Mutations in a minibinder designed against ribosomal protein uL23

The target was bacterial uL23, a protein of the large ribosomal subunit that lies near the exit of the polypeptide tunnel.

Target sequence: MKALSPYEIVQVPVYSEKADRLRETQNWYTFRVHPAANKIQIRQAVEQIFGVKVEKVRVIRMKPKPRGRMWRRGRRGSKPAWKKALVKLQAGQKIDILQV

Starting binder, 64 residues: HHRVRRLQRRLRILERMRREMKAEVRAVRADPALNIREIRGAYEIELFRIAKAVLSTRDQLAQQ

Here is the predicted structure of the unmutated complex.
């Protein structure tokens, strides 16, 4: 079993209206994470990268959107499946990319 | 020593890129016409990638 580095685990932040609302109101941060990473690995990676304490982690497998009818060949396919992580920081802690 | 020098040079380049991208993110956040989720998000994602490369490179140097 190969160890994943923290930098391979936490891939990119997710920017959406829902992600912004969760961050602003509940201190939940949203990231795209490596598909093989579990909750324990994600917690450790976020704590190590950002120097924060994580209260809770939730993992969501994002399914690709299926394509419609076969007669529409040549259309760009849907986005592939990916893993989303919701990471709640302890009260009083924040992640700001300008501080990294 | 060849690896250390290569990593040190890479780190200097990445740190300059991070400083420049931080300036871009600050400019985007400060301008109401640019401070919309799609534009701001793209800039912040790029800064995130550079910041990870800085941290990863520092860790590699520490292991030398």
């Amino acid at each position: 079993m190969k160890a994943l580095s923290p930098y391979e685990i936490v891939q990119v932040p997710v920017y959406s209206e829902k992600a912004d609302r969760l961050r602003e109101t509940q201190n939940w941060y949203t990231f795209r994470v490596h598909p093989a990473a579990n909750k324990i690995q994600i917690r450790q990676a976020v704590e190590q990268i950002f120097g924060v304490k994580v209260e809770k982690v939730r993992v969501i497998r994002m399914k690709p959107k299926p394509r419609g009818r076969m007669w529409r060949r040549g259309r760009r396919g849907s986005k592939p499946a990916w893993k989303k992580a919701l990471v709640k920081l302890q009260a009083g802690q924040k992640i700001d990319i300008l501080q990294v | 020593h060849h690896r250390v020098r290569r990593l040190q040079r890479r780190l200097r380049i990445l740190e300059r890129m991070r400083r420049e991208m931080k300036a871009e993110v600050r400019a985007v956040r400060a301008d109401p016409a640019l401070n919309i989720r799609e534009i701001r998000g793209a800039y912040e994602i790029e800064l995130f990638r550079i910041a990870k490369a800085v941290l990863s490179t520092r860790d590699q140097l520490a292991q030398q």

The site on the target combined an N-terminal stretch (Y7, V10 to P13, Y15 to E17 and D20), a helical patch (Q48 to F50) and the C-terminal end (D96 to V100). It offered hydrophobic side chains, backbone groups available for hydrogen bonding and a few acidic residues. The binder's first helix faced the C-terminal end, and its second helix ran along the N-terminal stretch.

All structures and effects on binding were computed, not measured, and reflect how a structure prediction model judged the interface. Each variant was made from and compared with the best design up to that point, called the parent sequence.

The predicted outcome of D59E, late in the second helix, was a loss of binding. The aspartate had rested against target Y7 and hydrogen bonded to it, whereas glutamate only grazed target Y7 and Q48. Since the charge was the same, the extra methylene probably put the carboxylate out of position for that bond. The mutation was dropped.

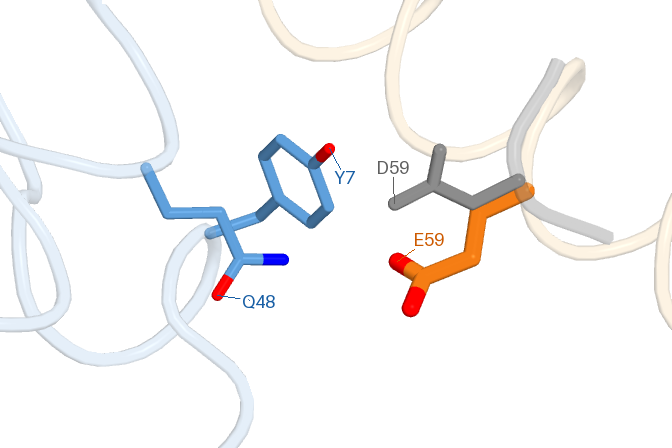
Binder mutation D59E beside target Y7 and Q48, with the old side chain in gray, the new one in orange and target residues in blue. Here and below, any dashes link polar atoms that lie close in one sampled model; the text follows the consensus of the predictions, so the two can differ.

With R29Y in the first helix, affinity was expected to decrease. Tyrosine kept the arginine's contact with target L98 but, being uncharged, could not replace its salt bridge to target D96, a likely cause of the decline. Binder R18 and R37 also lost some contacts. The parent sequence stayed as it was.

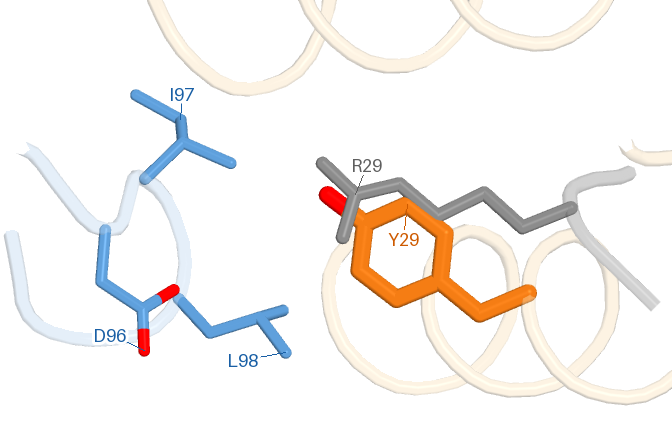
R29Y with target D96, I97 and L98.

In the computational screen, F48Q in the second helix was predicted to weaken binding greatly. The phenylalanine had sat against target V10, V12, P13, F31, F50 and I97, a hydrophobic cluster drawn from distant parts of the chain. With glutamine, the model could not place the binder reliably, suggesting that a flexible polar amide was a poor substitute for the ring. F48 was retained.

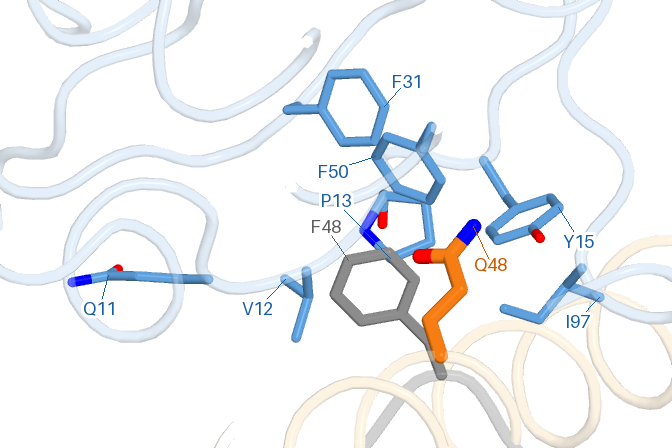
F48Q overlaid on the parent pose, with target residues including V12, P13, F31, F50 and I97.

After R37N in the second helix, the modelled binder held the target about as tightly as the parent sequence did. Arginine had lain along target Y15, S16 and E17, with a hydrogen bond to the S16 backbone and a salt bridge to target D20. Asparagine kept only a contact with S16, so the arginine's interactions apparently added little. The mutation was not adopted.

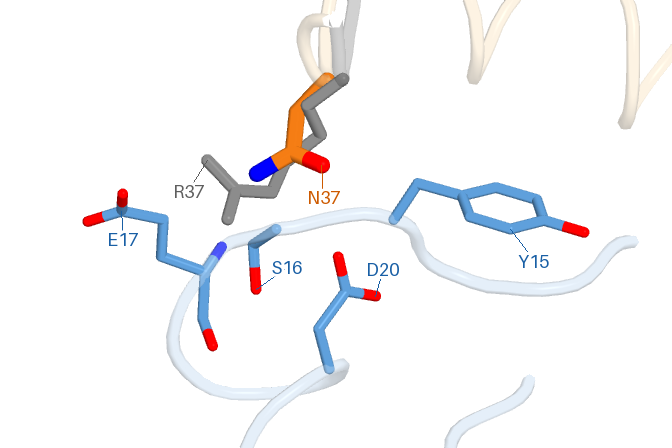
R37N with target Y15, S16, E17 and D20.

Given A51I in the second helix, the binder was predicted to bind better. Alanine had touched only target V100, while the larger, branched isoleucine also reached target I97. Fuller coverage of this hydrophobic surface seemingly outweighed the loss of a hydrogen bond from binder R18 to the V100 backbone. This variant became the parent sequence.

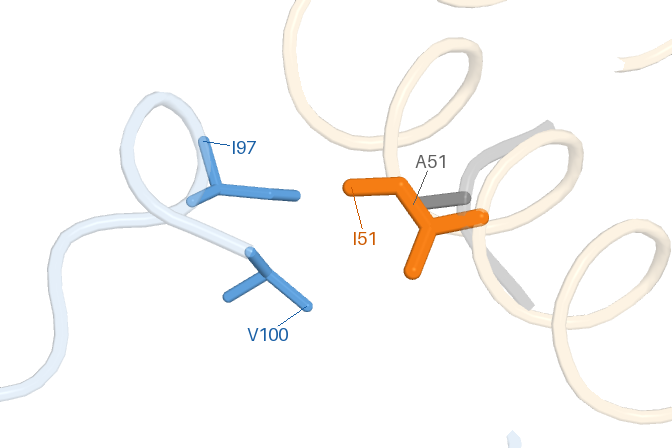
A51I with target I97 and V100.

Per the model, E44I in the second helix severely impaired recognition of the target. Isoleucine lay against target Y15 and I97 as glutamate had, but it had no polar group to keep the hydrogen bond to Y15. Binder R29 also lost its salt bridge to target D96 and its contact with target L98, while binder I45 picked up target P13. Hydrophobic contact apparently could not make up for the polar losses, and E44 stayed.

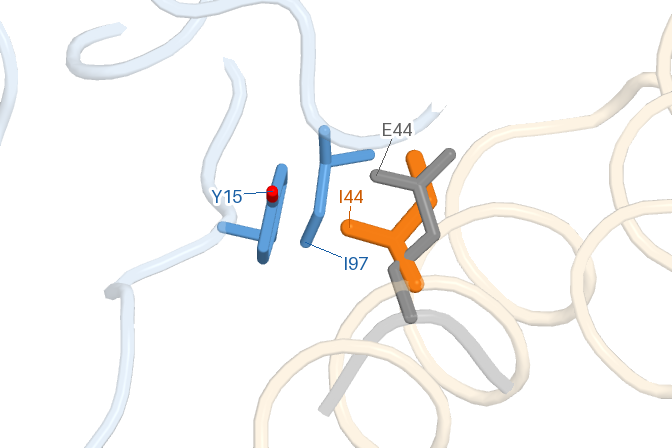
E44I with target Y15 and I97.

The computed outcome of K22F, in the first helix, was a large loss of binding. Lysine had used its aliphatic stem to contact target L98 and its amino group to hydrogen bond with the backbone of target L98 and V100. Phenylalanine preserved only the nonpolar contact, which suggested that those bonds were important for holding the target's C-terminal end. The variant was set aside.

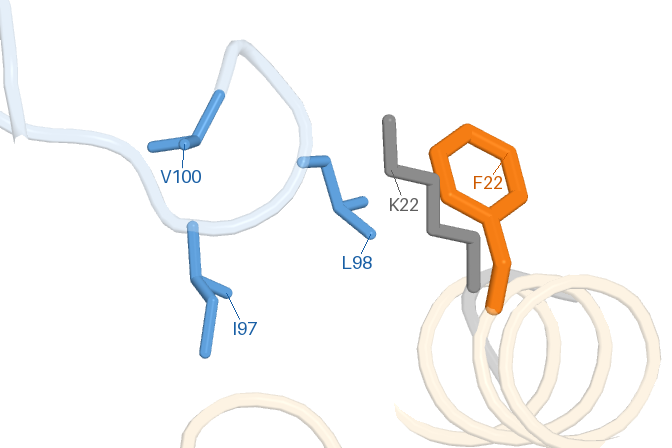
K22F with target I97, L98 and V100.

With F48E, affinity was expected to fall sharply. In this parent sequence the ring lay against target V10, Q11, V12, P13 and F50, and replacing it left no dependable model of the complex. As with glutamine, a polar side chain probably suited this largely nonpolar patch badly, and burying a charge would carry a further cost. F48 was again retained.

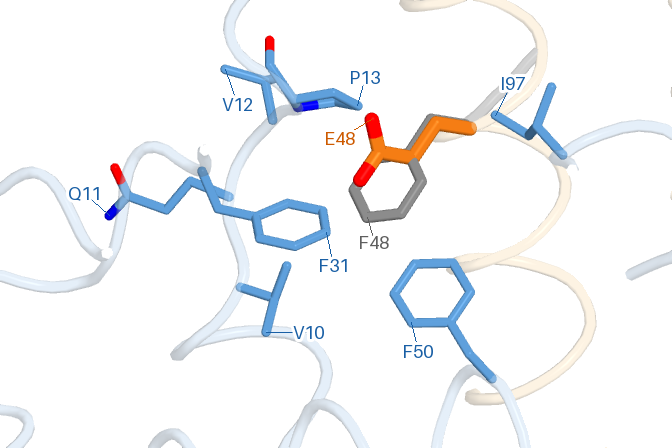
F48E overlaid on the parent pose, with target V10 to P13, F31, F50 and I97.

In the screen, E20D in the binder's first helix was predicted to leave binding essentially unchanged. Neither glutamate nor aspartate made lasting contact with the target, so the mutation merely shortened a side chain outside the interface while keeping its charge. It was not carried forward.

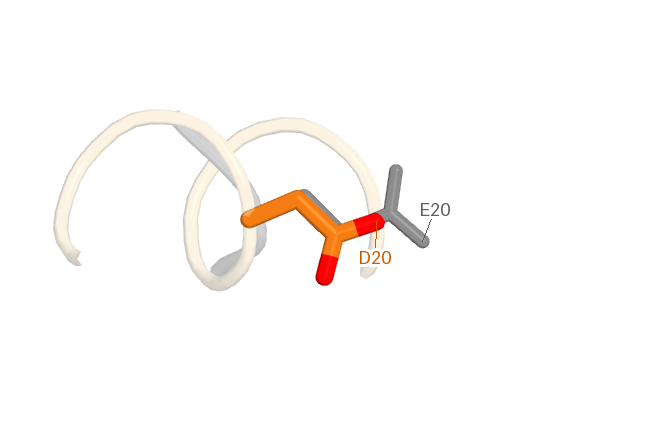
Binder mutation E20D, with no target residue near enough to be drawn.

After A33K+I45T, the binder was predicted to hold the target more tightly than the parent sequence did. Binder position 33, in a loop, stayed clear of steady target contact as either alanine or lysine. In the second helix, I45 had leaned on target Y15, and the smaller, more polar threonine met target V12 instead. These contacts did not clearly explain the gain, and neither mutation was tested alone. Both entered the parent sequence, joining A51I.

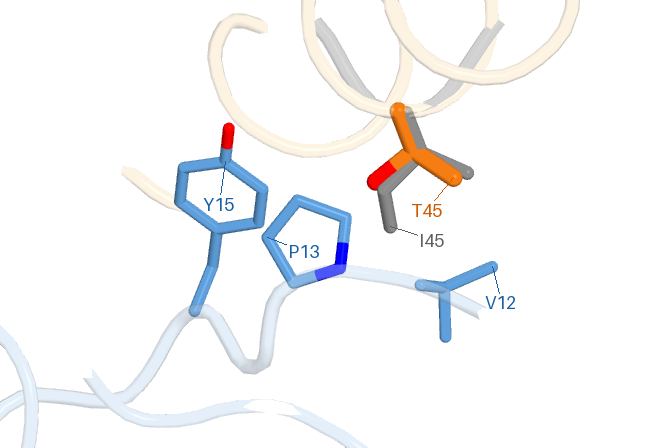
I45T with target V12, P13 and Y15.

Given R26T+L55F, the binder was expected to bind worse. In the first helix, the short threonine only skimmed target L98, which arginine had rested on. In the second, phenylalanine kept the leucine's contact with target Y7 and added target V100, and binder K52 gained contact with target Q11. However, binder S56 and D59 both came away from Y7, breaking the D59 hydrogen bond. The bulkier ring may have displaced them, but the two mutations could not be judged separately. Neither was kept.

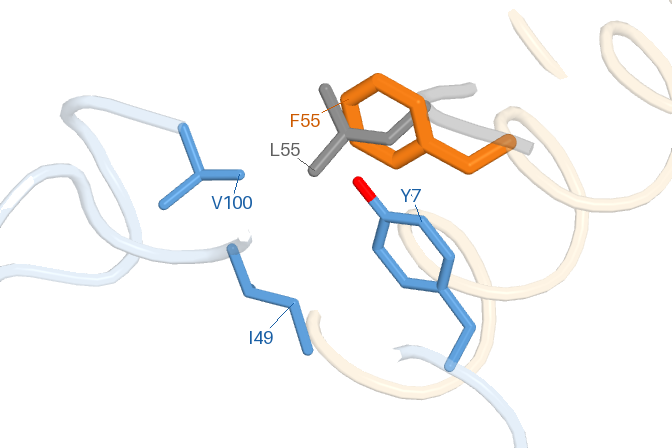
L55F with target Y7, I49 and V100.

According to the model, R18F in the first helix strongly impaired recognition. Both arginine and phenylalanine only brushed target V100, so the direct contacts explained little. One helical turn away, however, binder K22 lost its hydrogen bonds to the backbone of target L98 and V100, as had happened with K22F. That indirect loss was a plausible cause, despite a new contact between binder F48 and target F31. R18 stayed.

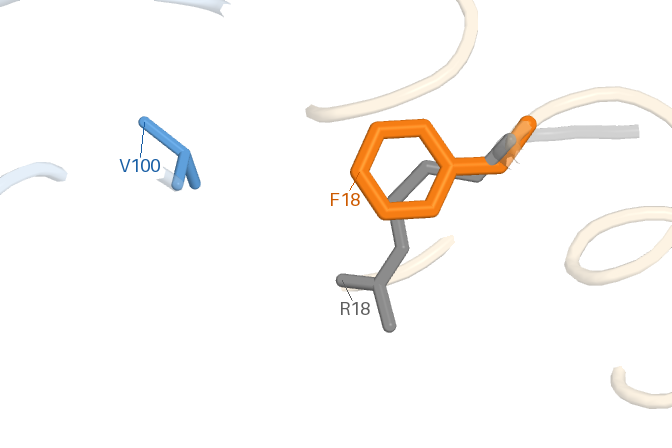
R18F with target V100.

The predicted result of F48Y+K52D, both in the second helix, was a large loss of binding. F48 had covered the hydrophobic cluster, and K52 had lain on target Y7 while hydrogen bonding to the backbone of target Y7, V10 and Q11. The variant could not be positioned with any certainty. Tyrosine brought a hydroxyl to a nonpolar patch, and the short, negative aspartate could not donate the lysine's hydrogen bonds, so either or both may have been responsible. The pair was discarded.

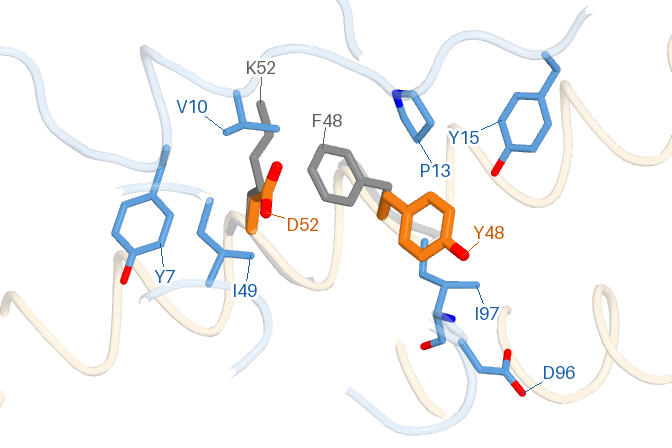
F48Y+K52D overlaid on the parent pose, with target residues including Y7, V10, P13 and I97.

With I51Y, affinity was expected to increase. Isoleucine had contacted target I97 and V100. Tyrosine gave up I97 but kept V100 and extended to target I49, lying against it and hydrogen bonding to its backbone. Binder R18 regained its bond to the V100 backbone, and binder L47 also reached V100. As with A51I, a larger side chain seemed to use available room, this time adding a polar anchor. Y51 passed into the parent sequence.

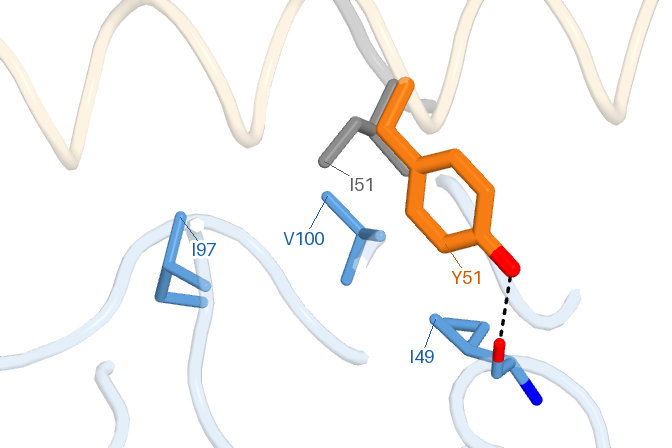
I51Y with target I49, I97 and V100.

In the screen, E44P was predicted to weaken binding drastically. No trustworthy bound arrangement emerged, so there were no new contacts to inspect. Like isoleucine, proline could not supply the glutamate's hydrogen bond to target Y15. Its rigid ring and lack of a backbone NH may also have distorted the second helix a turn before binder F48. The mutation was dropped.

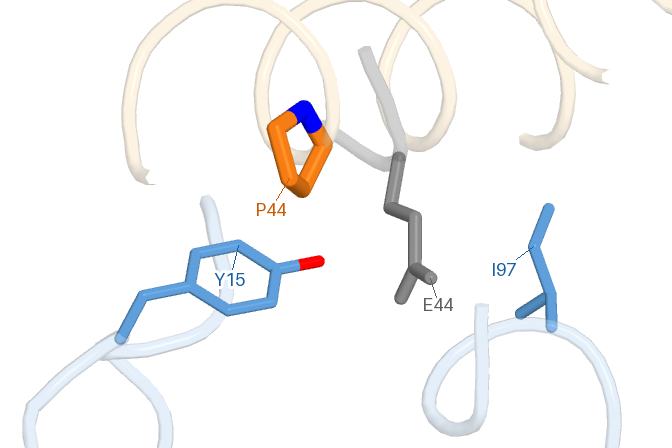
E44P with target Y15 and I97.

After K22Y+R29Y, the modelled binder held the target far more loosely than the parent sequence did. Binder Y22 still touched target L98 and bonded to its backbone, but the bond to target V100 was gone. Binder Y29 lost the salt bridge to target D96 and scarcely reached L98. Elsewhere in the binder, R18, R26 and R37 lost contacts while F48, R49 and Y51 gained some. The result agreed with the single aromatic substitutions at these positions, pointing to a weaker grip on the target's C-terminal end. Neither mutation was kept.

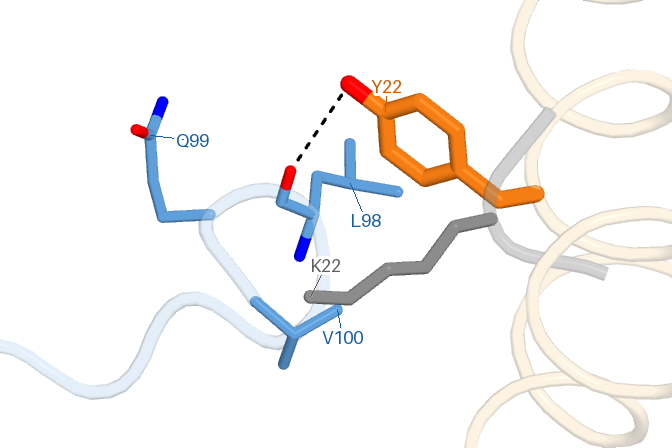
K22Y with target L98, Q99 and V100.

The best design overall was A33K+I45T+A51Y relative to the start. It was predicted to bind far better than the starting binder, and its interface was modelled with confidence.

Final sequence: HHRVRRLQRRLRILERMRREMKAEVRAVRADPKLNIREIRGAYETELFRIYKAVLSTRDQLAQQ

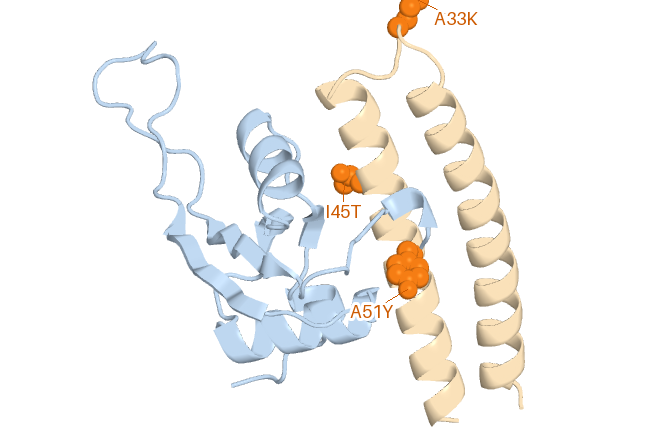
The whole final complex, with the target in pale blue, the binder in pale orange and the side chains changed by A33K+I45T+A51Y as orange spheres.

Taken together, the predictions favored a hydrophobic center surrounded by well-placed polar groups. At the center, binder position 48 called for phenylalanine against target V10, V12, P13, F50 and I97. Binder position 51 rewarded size, and the best residue tried was tyrosine, which spanned target I49 and V100. Around them, the favored binder residues were K22 for the backbone of target L98 and V100, R29 for target D96, E44 for target Y15 and the short D59 for target Y7. Binder K52 also bonded to the target backbone, although the evidence for it, as for K33 and T45, came only from paired mutations. Binder positions 20 and 37 tolerated the substitutions tried.

The predictions argued against polar or charged residues at binder position 48, isoleucine or proline at 44, aromatic rings at 18, 22 and 29, a longer acid at 59 and the R26T+L55F pair. Added bulk helped at position 51, but nonpolar contact alone did not replace the hydrogen bonds at positions 22 and 44 or the salt bridge at 29.